The surface that this minibinder covers on its target, a PA4642 family protein, is a patchwork of helices and loops in which aromatic rings lie among positively charged side chains. The 93-residue binder meets it mainly with its fourth strand, its second helix and the loop between them. All structures here are computer models, and every effect on binding is predicted from them, not measured.

Target sequence: MALSQPATFNEEWSDERVFAYLNQLPPSGVNADFHVLYHAFKHMRPTDYERLLTQFIADGRDINAKDPEGQRIHDVIAKFPRQSAPFLEVLAKFA

Starting binder sequence: GEITIEFIGMEGDEKLKKQVTELVKEIAKEIGREDLKHDVKIEKKDGRYDIEVTVTAPNKNPAKIFVSIPERTDLFYIIRRAFDFAMDLIDAQ

Each mutant is made from the baseline, the best binder so far, and judged against it. Mutations are always in the binder.

I'd call Pro70Trp a predicted winner for binding the target. Proline, on strand 4, rests against target Arg17, whereas the larger tryptophan reaches target Tyr21. Nearby, binder Asp74 gains a salt bridge to Arg17 and escapes the like charge of target Asp48. Aromatic packing and better charge pairing may both contribute. Trp70 joins the baseline.

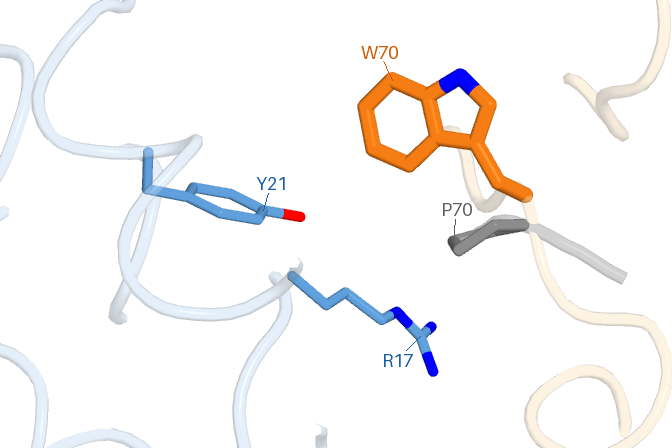
Pro70Trp beside target Arg17 and Tyr21, with the old side chain in gray, the new one in orange and target residues in blue. In every panel, a dashed line is a polar contact in that particular model; some don't hold up in repeat predictions, and the text doesn't count them.

Scoring Asp74Pro suggests much poorer binding. This loop aspartate hydrogen-bonds to target Trp13 and forms salt bridges with target Arg17 and Arg45. Proline merely leans on Trp13. It has no charge to offer the arginines and also restricts the backbone, either of which could be costly.

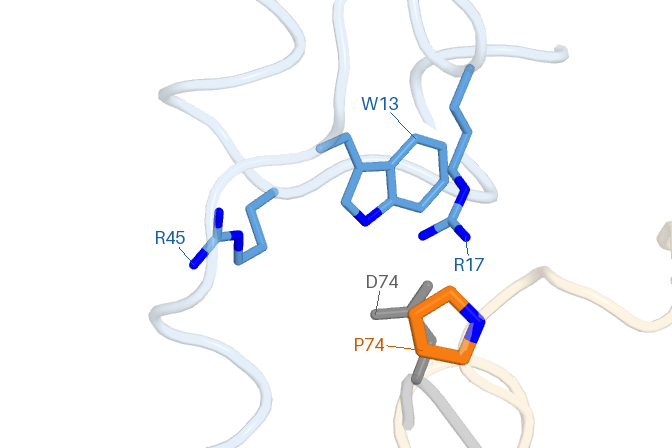
Asp74Pro with target Trp13, Arg17 and Arg45.

For Asp74Met, the predicted binding outlook is negative. Methionine is long and flexible enough to lie against target Trp13 and Arg45, but it gives up both salt bridges. Binder Glu71 now pairs with target Arg17, which apparently does not make up the difference.

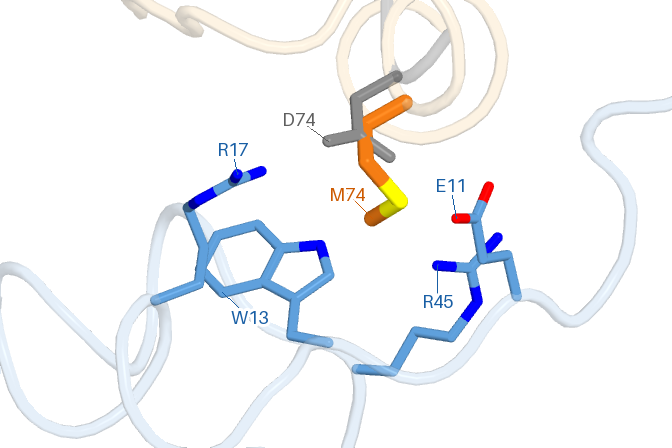
Asp74Met with target Glu11, Trp13, Arg17 and Arg45.

I'd expect Phe85Ser/Asp88Glu to be a heavy loser for binding. On helix 2, Phe85 nestles among target Phe41, Lys42, Phe80 and Gln83, while Asp88 holds target Arg82 by a salt bridge and a hydrogen bond to its backbone. Serine removes the ring and glutamate lengthens the acid's reach. The mutant cannot be placed reliably on the target, and neither change can be singled out.

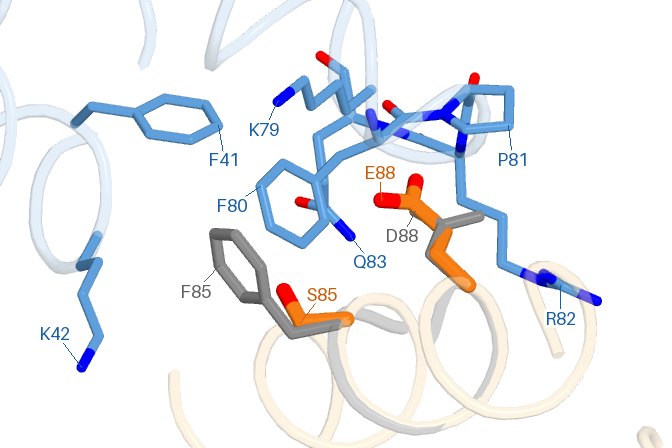
Phe85Ser/Asp88Glu laid onto the baseline pose, near target Phe41, Lys42, Phe80 and Arg82.

Scoring Asp84Arg/Phe85Trp predicts far weaker binding. Asp84, also on helix 2, lies against target Arg82, so an arginine here could bring like charges together, while tryptophan may crowd the space that Phe85 fills. With no trustworthy model of this complex, both ideas remain conjecture.

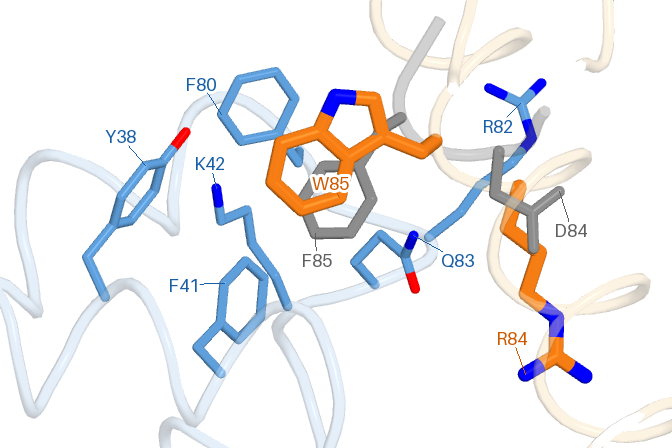
Asp84Arg/Phe85Trp with target Tyr38, Phe41, Phe80 and Arg82.

The computed binding outlook for Ala82Leu/Leu89Ile is positive. Both sites are on helix 2. Residue 82 makes no lasting target contact before or after, and Ile89 only grazes target Phe80, where leucine sat snugly. The binder shifts, however, bringing its Ile69, Trp70 and Arg72 against target His43, Arg17 and Phe9, respectively, while Asp74 loses its bridge to Arg17. The benefit may come from this reseating, though it cannot be assigned to either mutation alone. Both enter the baseline alongside Trp70.

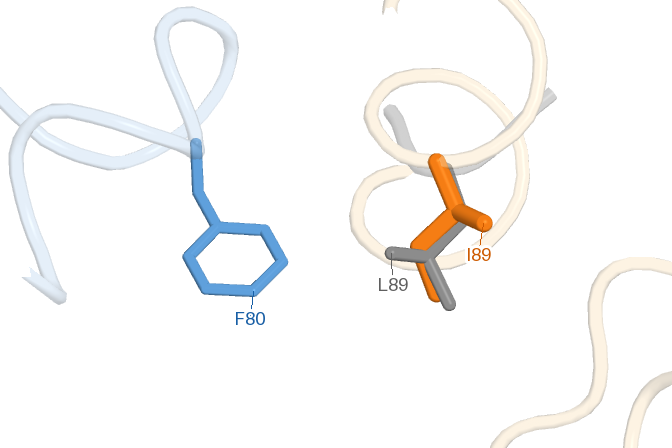
Leu89Ile beside target Phe80.

I'd call Asp74Phe a predicted loser by a wide margin. In the new baseline, Asp74 touches target Phe9 and retains its salt bridge to target Arg45. Phenylalanine trades these for packing against target Trp13 and Arg45, and the binder moves, pulling its Ile69 off target Trp13 and His43. A ring seems a poor substitute for the charge.

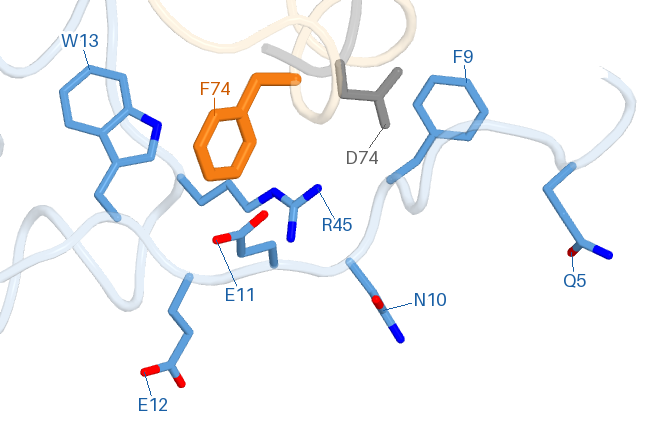
Asp74Phe among target residues including Phe9, Trp13 and Arg45.

Scoring Gln19Glu/Arg72Lys suggests a steep fall in binding. Gln19, on helix 1, hydrogen-bonds to target Ser4, and Arg72, in the loop, lies on target Phe9 while its backbone bonds to target Arg17. Neither replacement keeps a stable contact, and the binder shifts. The swaps look conservative, but glutamate lacks the amide's hydrogen-bond donor and lysine lacks arginine's flat guanidinium group. Either loss could matter.

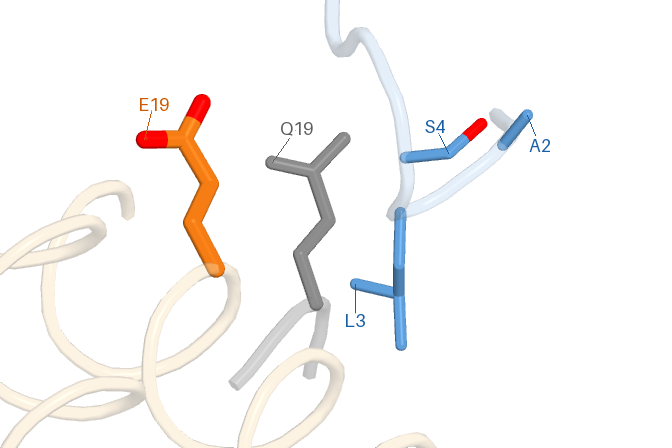
Gln19Glu with target Ala2, Leu3 and Ser4.

For Leu16Phe/Asp74Gln, the modelled binding outlook is negative. On helix 1, Phe16 loses leucine's contact with target Gln5. Gln74 hydrogen-bonds to target Thr8, Glu11 and Asp48 and rests against Trp13 and Arg45, yet cannot form a salt bridge. The two effects are entangled, but new hydrogen bonds evidently do not guarantee a better design.

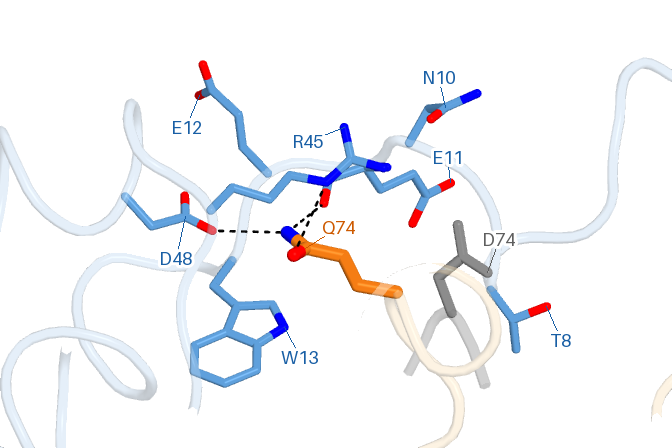
Asp74Gln with target Thr8, Glu11, Trp13, Arg45 and Asp48.

I'd expect Asp74Asn/Asp91Met to lose badly on binding. Asparagine keeps roughly the shape of aspartate and bonds to the backbone of target Phe9, but the bridge to target Arg45 disappears. Near the end of helix 2, Met91 gives up the bridge to target Arg82. Removing two acids that face a basic surface plausibly explains the drop, in unknown shares.

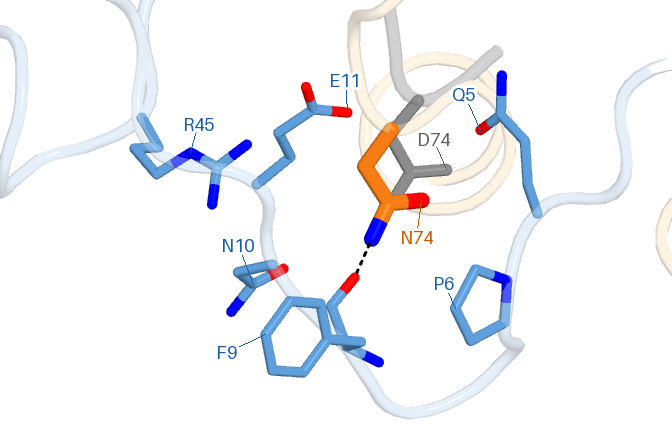
Asp74Asn with nearby target residues, including Phe9 and Arg45.

Scoring Asp74Leu points to much poorer binding. Leucine branches as aspartate does but is nonpolar, and it contacts only target Trp13. The bridge to target Arg45 goes, the binder slides, and its Ile69 and Arg72 lose their packing. As a single mutation, this strengthens the case that position 74 needs its charge.

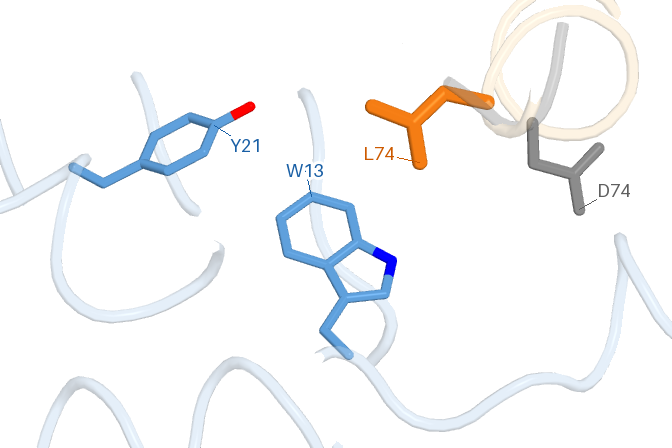
Asp74Leu near target Trp13 and Tyr21, with the old binder laid onto the new pose.

The predicted binding outlook for Arg72Met/Met87Trp is unfavorable. Met72 lets go of target Phe9 and Arg17. On helix 2, Trp87 still touches target Arg82 but lacks the backbone hydrogen bond that Met87 made to it. Binder Ile69 and Trp70 also lose packing, so the harm could arise at either end of the interface.

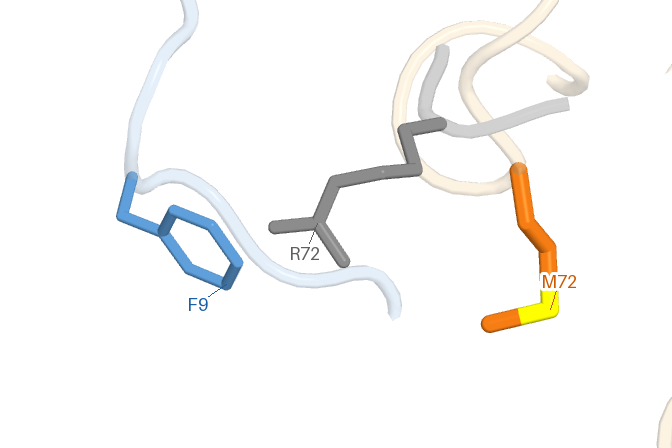
Arg72Met beside target Phe9.

I'd call Phe85Trp, on its own, a big loser for predicted binding. Tryptophan keeps all of phenylalanine's partners and adds target Tyr38. The cost appears on strand 4, where binder Ser68 loses its backbone hydrogen bond to target His43 and Ile69 leaves target Trp13 and His43. The larger ring may act as a wedge, which is a good reason to look beyond the mutated site.

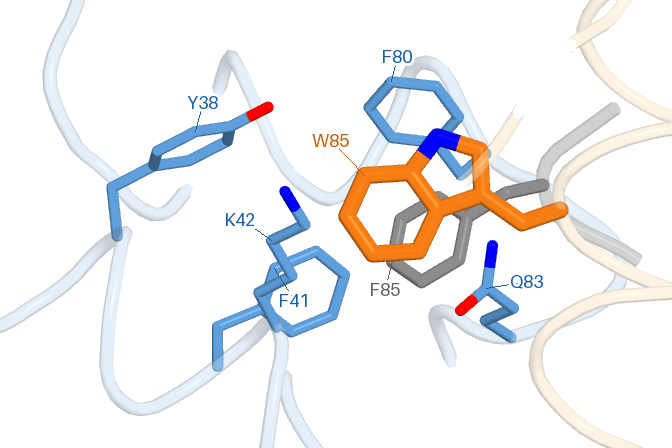
Phe85Trp with target Tyr38, Phe41, Lys42, Phe80 and Gln83.

Scoring Phe85Leu/Asp88Glu suggests greatly weakened binding. Leucine is hydrophobic but offers no flat face to target Phe41 and Phe80, and glutamate may overshoot the position that aspartate holds at target Arg82. No dependable arrangement of the complex emerges, so contacts cannot tell us which matters more.

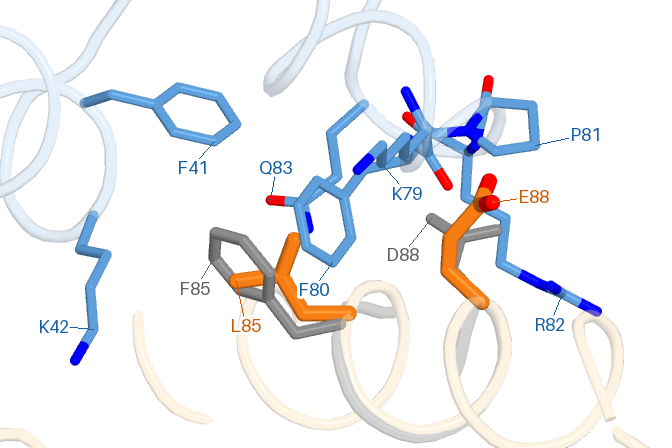
Phe85Leu/Asp88Glu laid onto the baseline pose, near target Phe41, Phe80, Pro81 and Arg82.

For Leu16Gly, the computed binding outlook is about neutral. Removing the side chain ends its contact with target Gln5, and other contacts stay as they were. This helix 1 contact probably contributes little. The baseline keeps its leucine.

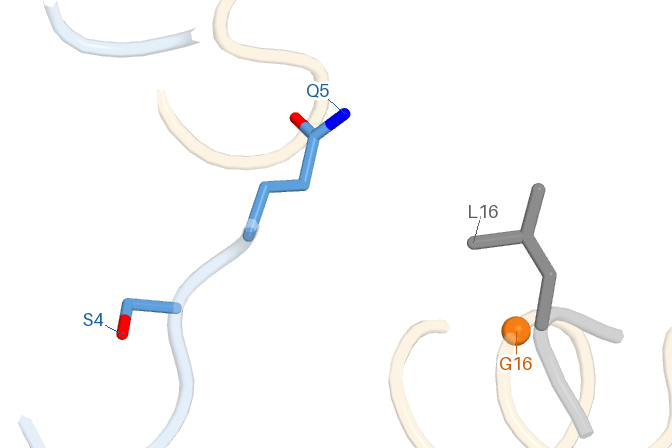
Leu16Gly with target Ser4 and Gln5.

I'd expect Phe85His to be a severe loser for binding. Histidine is aromatic, but smaller and more polar than phenylalanine, and probably less suited to burial beside target Phe41 and Phe80. The binder's placement becomes too uncertain to read any new contacts.

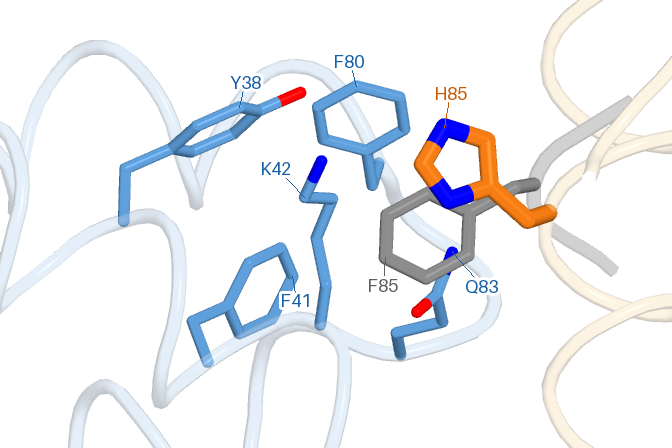
Phe85His with target Tyr38, Phe41, Lys42, Phe80 and Gln83.

Scoring Thr73Glu predicts much poorer binding. This loop threonine hydrogen-bonds to target Arg17 and, through its backbone, to target Gln5. An acid near an arginine sounds attractive, yet Glu73 finds no consistent partner, and binder Ile69 and Arg72 lose their packing. The compact threonine may help to set the loop's shape.

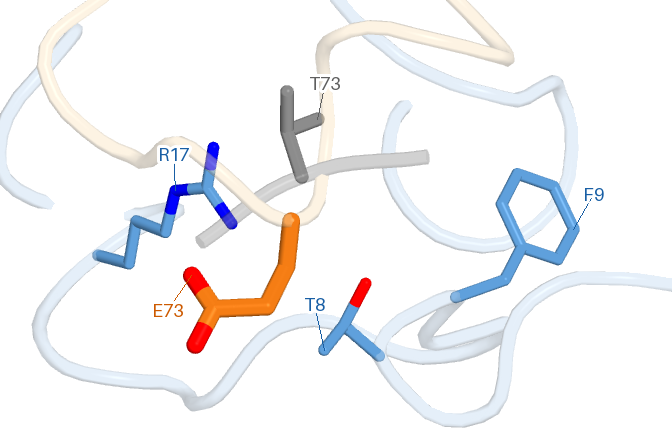
Thr73Glu with target Thr8, Phe9 and Arg17.

The predicted binding outlook for Thr73Ser/Asp88Asn is strongly negative. Serine keeps the hydroxyl but drops a methyl group, and asparagine removes the charge that pairs with target Arg82. The lost charge is a reasonable suspect, but the mutations come together and the complex has no reliable geometry to inspect.

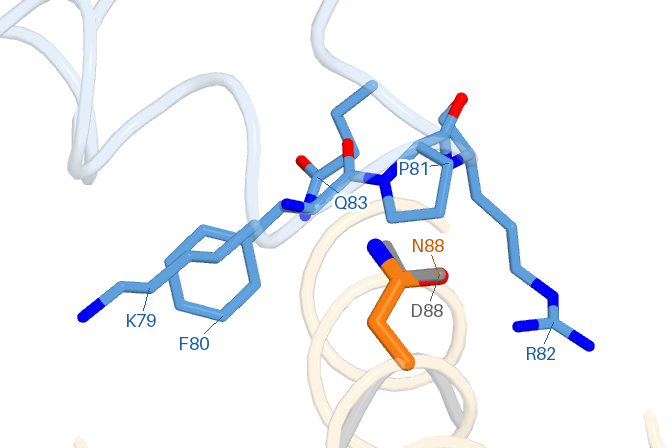
Asp88Asn laid onto the baseline pose, beside target Lys79 through Gln83.

The best design overall is Pro70Trp/Ala82Leu/Leu89Ile, which has a confidently modelled interface and is predicted to bind far better than the starting binder.

Final binder sequence: GEITIEFIGMEGDEKLKKQVTELVKEIAKEIGREDLKHDVKIEKKDGRYDIEVTVTAPNKNPAKIFVSIWERTDLFYIIRRLFDFAMDIIDAQ

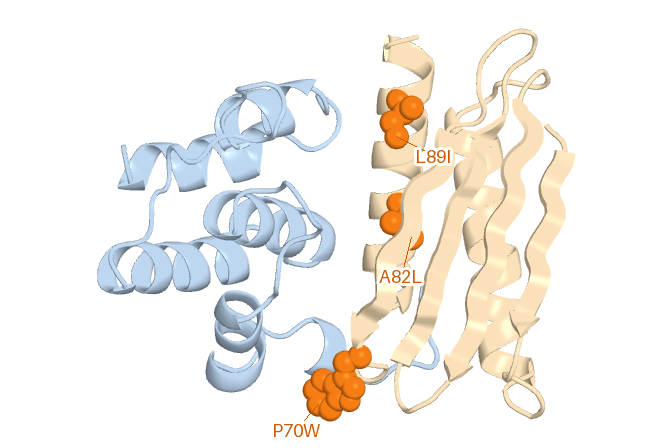
The whole final complex, with the target in pale blue, the binder in pale orange and the side chains that differ from the start as orange spheres.

For this target, the predictions favor acids facing its arginines and a closely fitted ring among its aromatics. Binder position 74 prefers aspartate, paired with target Arg45, over every uncharged replacement tried. Position 85 prefers phenylalanine against target Phe41 and Phe80, with both a larger and a more polar ring faring much worse. Asp88 and Asp91 pair with target Arg82 and look worth keeping, although they change only in double mutants. Binder Arg81, which bonds to the backbone of target Phe41 and Met44, looks central but is untested.

The predictions also favor keeping strand 4 hydrogen-bonded along target Lys42 and His43, with tryptophan at 70, threonine at 73 and probably arginine at 72. Leu82 and Ile89 help as a pair, perhaps by adjusting how the binder sits, while the side chain at 16 seems dispensable. The changes to avoid are those that neutralize the interface acids, alter the ring at 85, or gain a local contact at the price of unseating the strand and loop.